The surface covered by this binder is a pair of helices on Mediator complex subunit 22 from Mucorales, where a long hydrophobic strip runs between charged and polar edges. A 71-residue minibinder lays its third helix along the strip, with its first helix alongside.

Target sequence: MNNASQQSATRPMLQHMEDQYNKRIDDDITKLVDCFSDIIKIGEVRSSESLLGLIKELKQYLLLNDTKTLTSLTEQRSTALTTQTAEIKTTIQDLRKEVTAAIYDMESVYYRSLTD

Starting binder: MLELLIALAKSMGGFTPEDQKKIEEAADEARRPIKEAEDDPDDDEKRRKANIAILDLMEVILEAFIKKKNS

Folding the sequences together gives this model.
Amino acid sequence: MNNASQQSATRPMLQHMEDQYNKRIDDDITKLVDCFSDIIKIGEVRSSESLLGLIKELKQYLLLNDTKTLTSLTEQRSTALTTQTAEIKTTIQDLRKEVTAAIYDMESVYYRSLTD
Amino acid sequence: MLELLIALAKSMGGFTPEDQKKIEEAADEARRPIKEAEDDPDDDEKRRKANIAILDLMEVILEAFIKKKNS
């Protein structure tokens, strides 16, 4: 029940982020087509090389960011974060003890030098 | 959008037979994904595949254009 509820809240937020990325990509492609048309009419090579670079970058982005891959990676990351958070919490508690001891030692040395 | 890209490529002219073949192949490969995305506009995967195909076609046309201008 609690795990299903937690996963349910994560999935709707992730779906919203995916929808926003897809809409942005559709808008960017429309802009690229408009730029492509203008560049062809003008015949400018430097602008064409810049547009080609943007097209290659966006294509690589689309190849890496399919919806199912993004969802799977987010679920894997959530599980790993739960495990790592527990380990970090323990490490922080141990480190706090070590820092407290070091501060005490440092204060002892400082006050000793003042009295001498 | 496909028809616009094809029309622009035809209006340019002067491509090598190799580059013209690449443009025609990319256009032919884009037809199916674009039609599938048009028939199912709510399918994000079909939209993604159509967008990749459009970018592939634009890439091929731009590479041919830059090569023509530099020759």

All structures here are computed, and every verdict on binding comes from a prediction rather than a measurement. Each candidate is made from the template, the best design so far, and compared with it.

The first candidate, F65Y, ranks level with the starting design. On the binder's third helix, Phe65 lies against target Ile40, Gly43 and Ser48. Tyrosine keeps these neighbours and adds a hydrogen bond to the Gly43 backbone, which may only repay the cost of taking its hydroxyl out of water. The template stays.

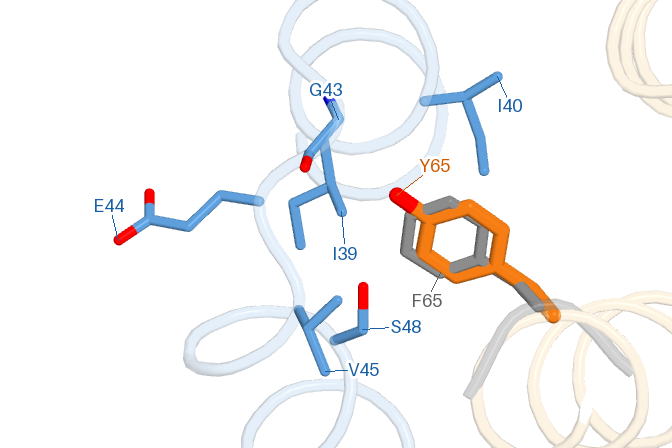
F65Y is shown with the old side chain in gray, the new one in orange, and target residues including Ile40, Gly43 and Ser48 in blue. Only one of the repeated predictions is pictured each time, with dashes for its possible hydrogen bonds; the description keeps to bonds found in a majority of the models.

M1Y is a predicted loss and is dropped. The binder's N-terminal methionine touches target Val33, whereas tyrosine meets Thr30 instead. Trading a hydrophobic partner for a more polar one is a plausible cause.

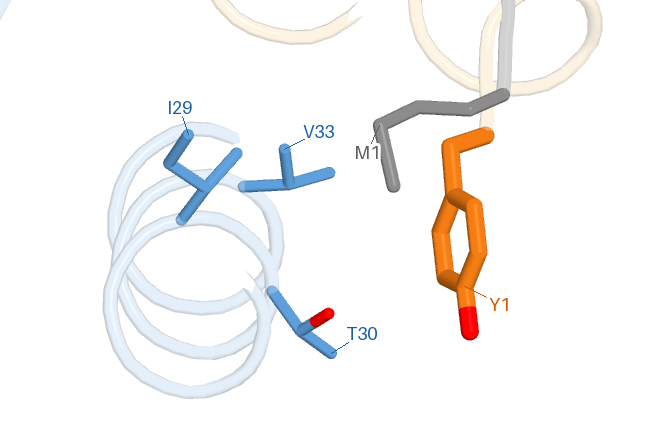
M1Y appears beside target Ile29, Thr30 and Val33.

With N51L, the ranking hardly moves, and Asn51 is kept. Leucine at this third-helix position still touches target Ile29 but cannot form asparagine's hydrogen bond to Asp26, suggesting that the bond adds little overall.

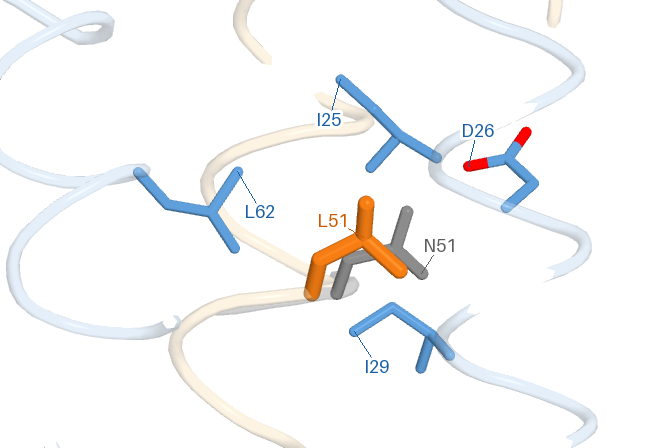
N51L is drawn with target Ile25, Asp26 and Ile29.

I66L also scores alongside the template and is not adopted. Near the end of the third helix, leucine retains isoleucine's contacts with target Ser48 and Glu49 and also reaches Val45. Either hydrophobic shape seems to fit.

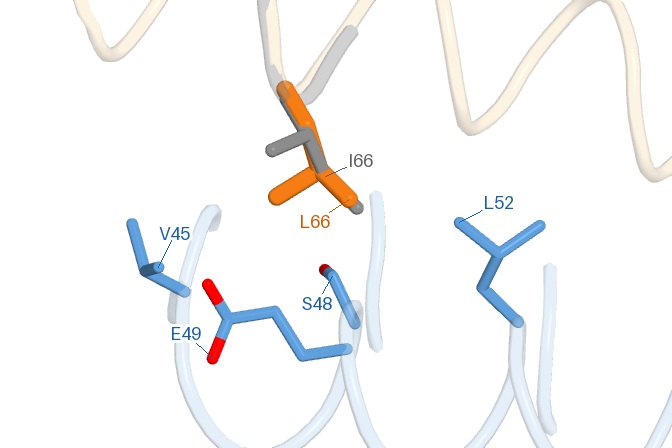
I66L is seen with target Val45, Ser48 and Glu49.

L5I is predicted to bind more tightly and becomes the template. From the first helix, Leu5 touches target Phe36; isoleucine touches both Phe36 and Val33. Branching closer to the backbone probably lets a side chain of the same size cover this hydrophobic patch better.

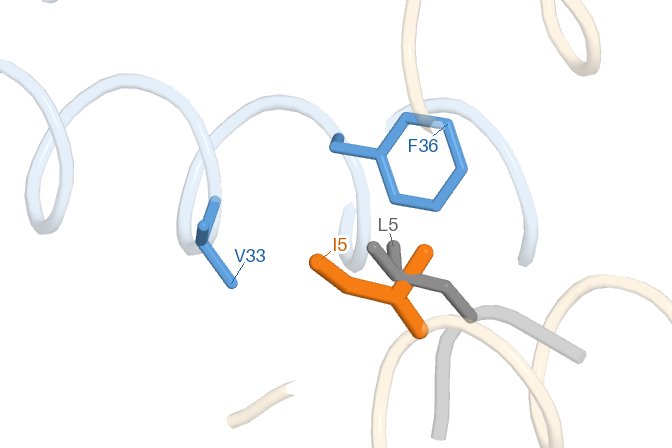
L5I is shown next to target Val33 and Phe36.

R47K leaves the modelled interaction about as strong, so arginine stays. On the third helix, lysine gives up arginine's contact with target Asn22 but lies against Asp26 and preserves the salt bridge to it. Either positive side chain appears adequate.

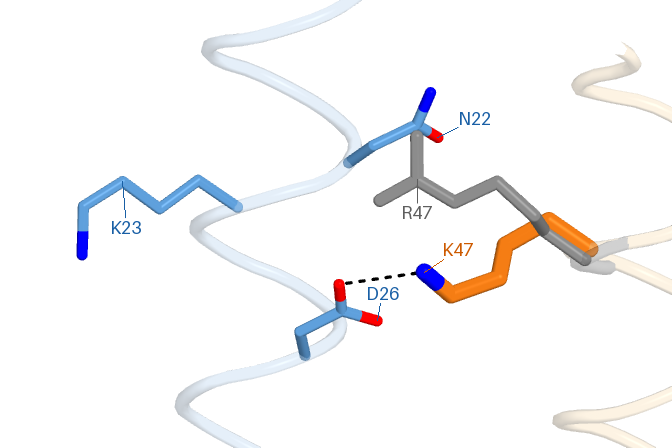
R47K appears with target Asn22, Lys23 and Asp26.

D43N makes no appreciable difference to the ranking and is set aside. Neither aspartate nor asparagine in this binder loop keeps a lasting contact with the target, which fits the result.

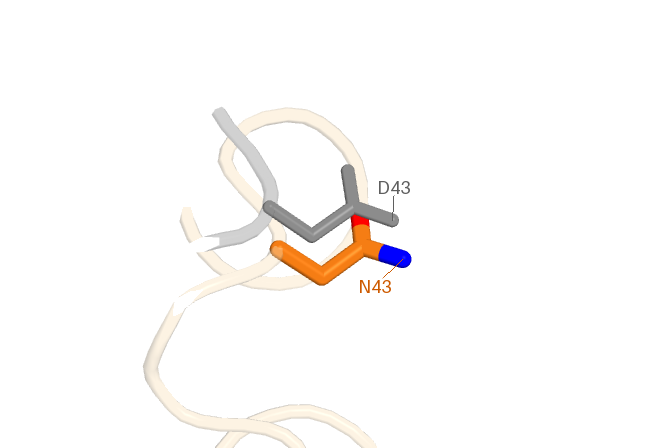
D43N is shown with no target residue near enough to draw.

L8A/K69L ranks better, and both replacements are carried forward. On the first helix, Leu8 reaches target Phe36, Ser37 and Ile40, while alanine keeps only Phe36. At the end of the third helix, Leu69 adds target Gly43 to lysine's contact with Val45. Nearby, binder Phe65 trades target Ser48 for Ile40, and binder Ile66 gains target Leu52. This end of the binder may settle more snugly, but neither replacement can be credited alone.

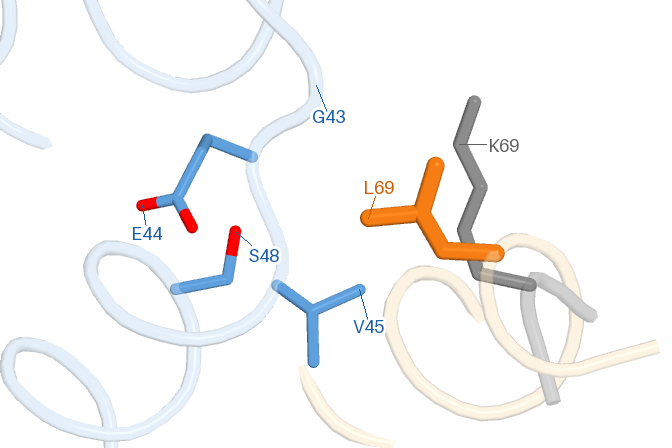
K69L is drawn beside target Gly43, Glu44 and Val45.

M12I/L69K ranks about even with the template, which is retained. Isoleucine on the first helix touches target Ile40 as methionine does, and the restored lysine touches Gly43 and Val45 as leucine does. Both replacements could be neutral, or their effects could cancel.

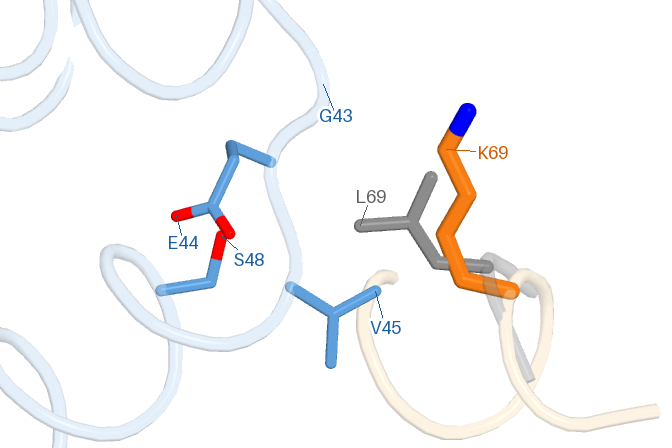
L69K is seen with target Gly43, Val45 and Ser48.

M1W/L55M scores far below the template and is discarded. Tryptophan keeps the N-terminal contacts with target Ile29 and Thr30 but exchanges Val33 for charged Asp26. In the middle of the third helix, Met55 keeps leucine's partners, target Ile29, Ile55, Leu58 and Lys59. Losing Val33 echoes M1Y, although the more flexible Met55 may also contribute.

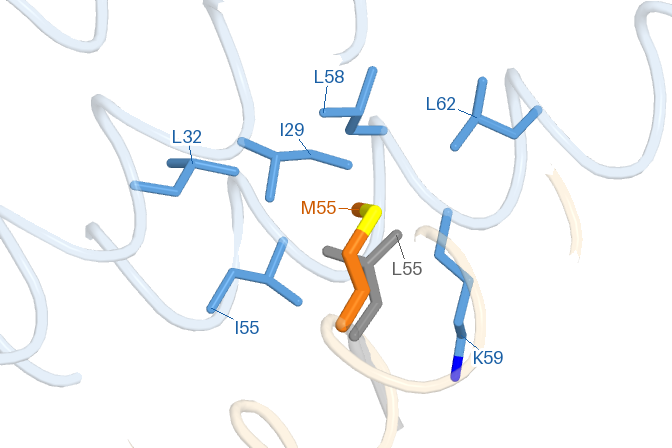
L55M is shown among target Ile29, Ile55, Leu58 and Lys59.

With M12I/F65Y, the modelled interaction gets stronger, giving a new template. Ile12 maintains the contact with target Ile40. Tyr65 keeps the ring against Ile40 and Gly43 and adds a hydrogen bond to the Ile40 backbone, while binder Ala8 now touches Ile40 too. Both replacements have appeared in neutral candidates, so the benefit may depend on their pairing or on the surrounding Ala8 and Leu69.

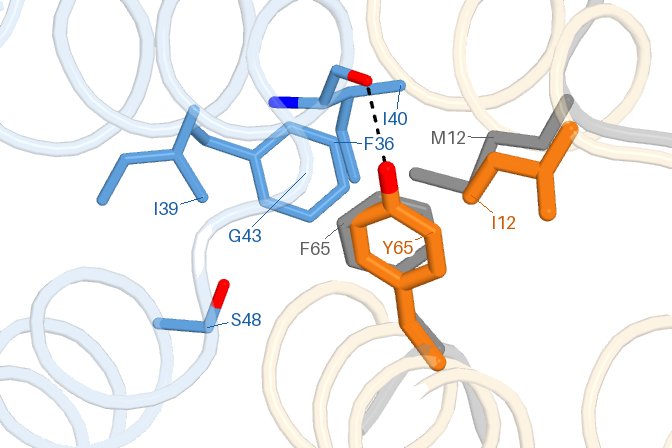
F65Y and M12I appear with target Phe36, Ile40 and Gly43.

I52L/L62Q is predicted to bind more weakly and is not kept. Both sites are on the third helix, and position 52 touches target Leu62 and Leu63 with either side chain. The binder's own Leu62 nestles among target Phe36, Leu51 and Leu52. Glutamine stays there and hydrogen-bonds to Ser48, but burying its amide in such oily surroundings probably costs more than the bonding returns.

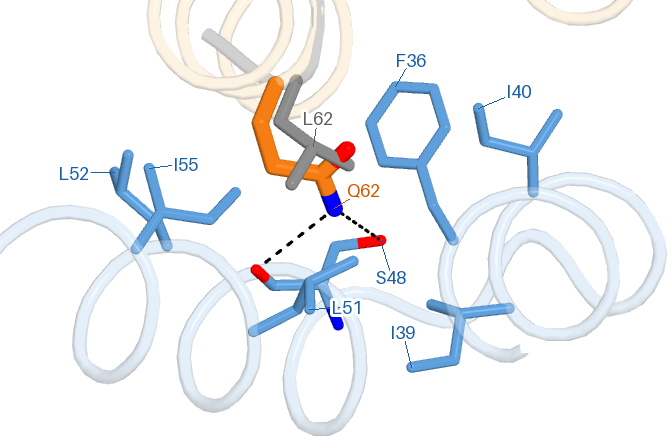
L62Q is drawn with target Phe36, Ser48, Leu51 and Leu52.

L62F/E63R brings a large predicted loss, so the template stands. Phenylalanine adds target Ile39, Ser48 and Ile55 to leucine's neighbours, which could reflect crowding. Next door, Arg63 replaces glutamate's salt bridge to target Lys56 with a like-charge pairing. Repulsion is a likely contributor, though the two effects cannot be separated.

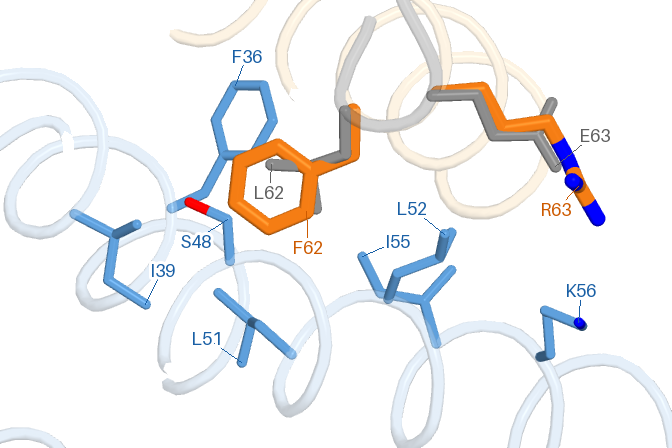
L62F and E63R are shown with target Phe36, Ile39, Leu52 and Lys56.

For N51D, the prediction is essentially unchanged, and asparagine remains. Aspartate still touches target Ile29 but loses the hydrogen bond to Asp26 and puts a negative charge beside it. The contacts do not explain why this is tolerated, though N51L also points to a permissive site.

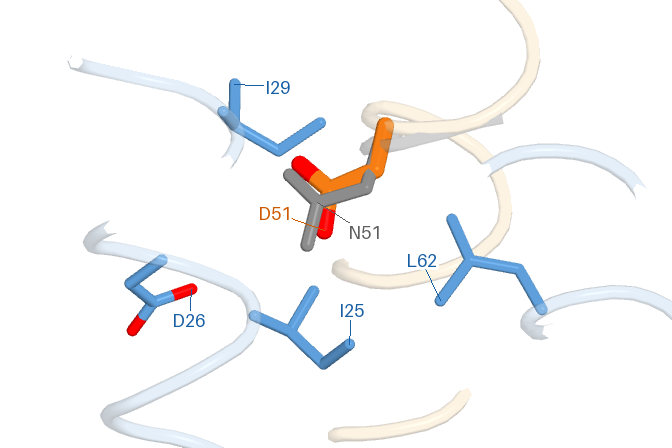
N51D appears beside target Asp26 and Ile29.

L4R/D56M scores on a par with the template and is left behind. On the first helix, Leu4 only grazes target Val33 and Ser37, whereas arginine forms a salt bridge with Asp34. On the third, Met56 merely brushes target Lys59, giving up aspartate's salt bridge. One ion pair may offset the other.

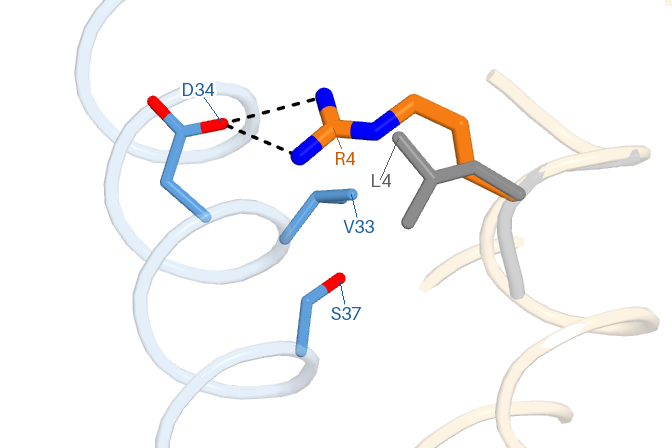
L4R is seen with target Val33, Asp34 and Ser37.

M58E/I66R ranks far worse and is rejected. From the middle of the third helix, Met58 reaches target Leu32, Val33, Phe36 and Ile55; glutamate loses Leu32 and brings a charge into this hydrophobic cluster. Arg66 keeps target Glu49, loses Ser48 and Leu52, and approaches positively charged Lys56. Both charge burial and repulsion could be at work.

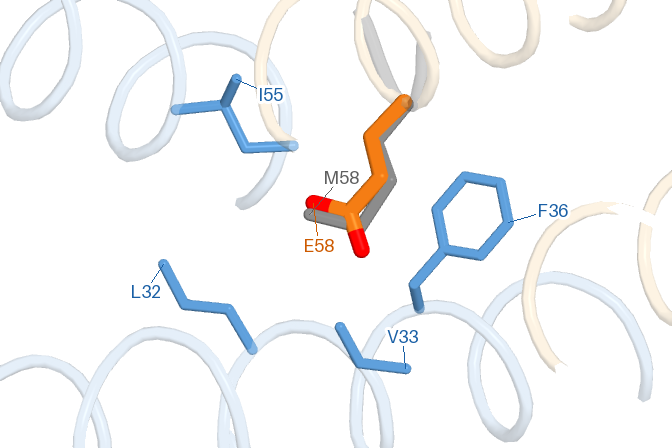
M58E is shown among target Leu32, Val33, Phe36 and Ile55.

G13P yields neither a predicted gain nor a loss, and glycine is kept. Proline restricts the backbone, but this binder loop makes no persistent target contact with either residue.

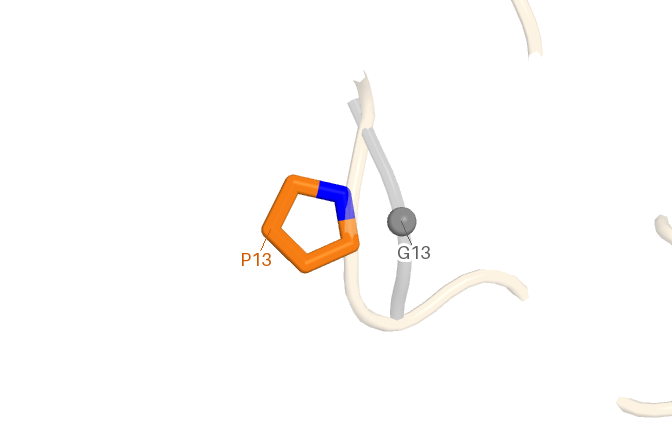
G13P is drawn alone, as no target residue lies close enough.

The modelled interaction gets weaker with R47K/L69F, which is dropped. Lys47 again preserves the salt bridge to target Asp26. Phe69 keeps target Val45 but loses Gly43, and the hydrogen bond from binder Tyr65 moves from the backbone of target Ile40 to that of Gly43. Since R47K alone is neutral on an earlier template, the bulky ring is the likelier cause.

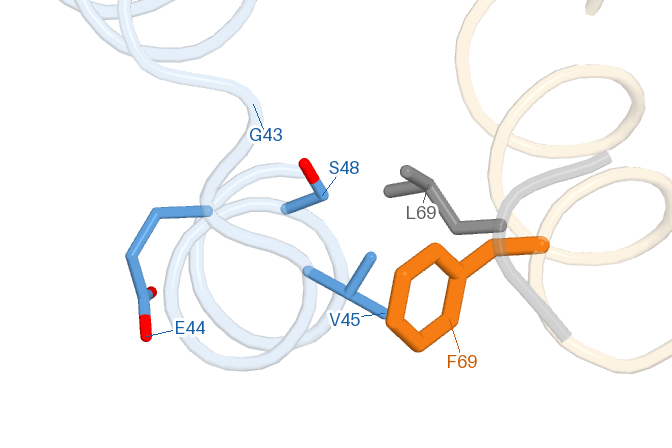
L69F appears with target Gly43, Glu44 and Val45.

I54L/L55Q scores below the template and is not adopted. On the third helix, Ile54 only skims target Ile29 and Val33, and leucine skims just Ile29. Gln55 keeps the contacts with target Ile29, Ile55, Leu58 and Lys59 and adds a hydrogen bond to the Lys59 backbone. As at binder position 62, a polar amide seems a poor exchange for leucine in a hydrophobic site.

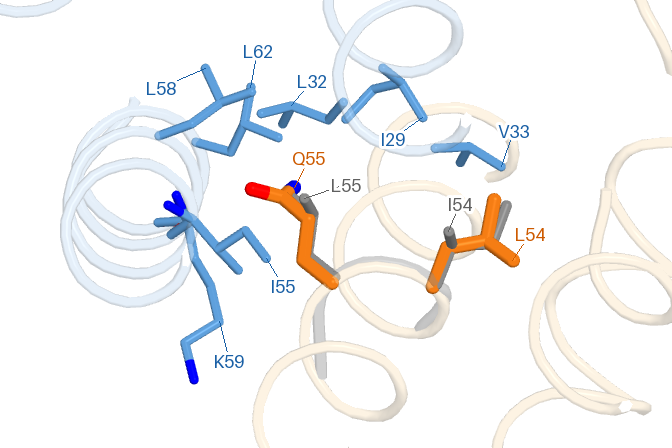
L55Q and I54L are shown with target Ile29, Val33, Leu58 and Lys59.

The best design overall carries L5I/L8A/M12I/F65Y/K69L. It ranks far better than the starting binder, and its interface is predicted with confidence.

Final binder: MLELIIAAAKSIGGFTPEDQKKIEEAADEARRPIKEAEDDPDDDEKRRKANIAILDLMEVILEAYIKKLNS

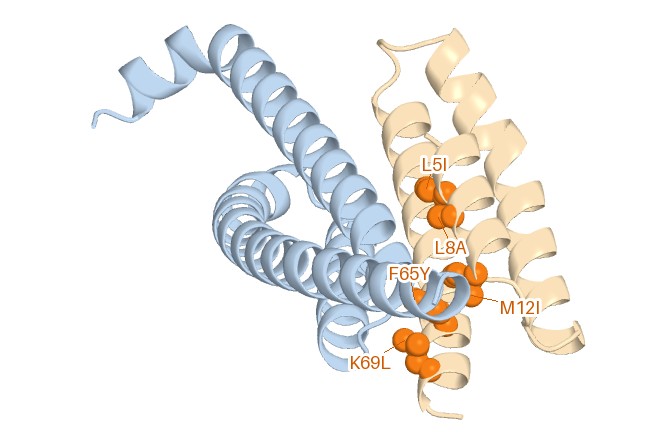
The whole final complex shows the target in pale blue and the binder in pale orange, with side chains that differ from the start as orange spheres.

Against this target, the predictions favor a hydrophobic core of binder Leu55, Met58 and Leu62, extended by Ile66, over the strip that includes target Ile29, Val33, Phe36, Leu52 and Ile55. They prefer isoleucine at binder position 5, spanning target Val33 and Phe36, and methionine over a large aromatic at position 1. Around target Ile40, Gly43 and Val45, they favor a combination of small Ala8, aliphatic Ile12 and Leu69, and a Tyr65 that hydrogen-bonds to the target backbone.

At the edges, the favored designs keep a positive side chain at binder position 47 for target Asp26 and a negative one at 63 for target Lys56, while binder positions 13, 43 and 51 tolerate the replacements tried. The features to avoid, inferred from paired replacements, are polar or charged groups in the core, positive charges near target Lys56, and possibly bulky rings at binder positions 62 and 69.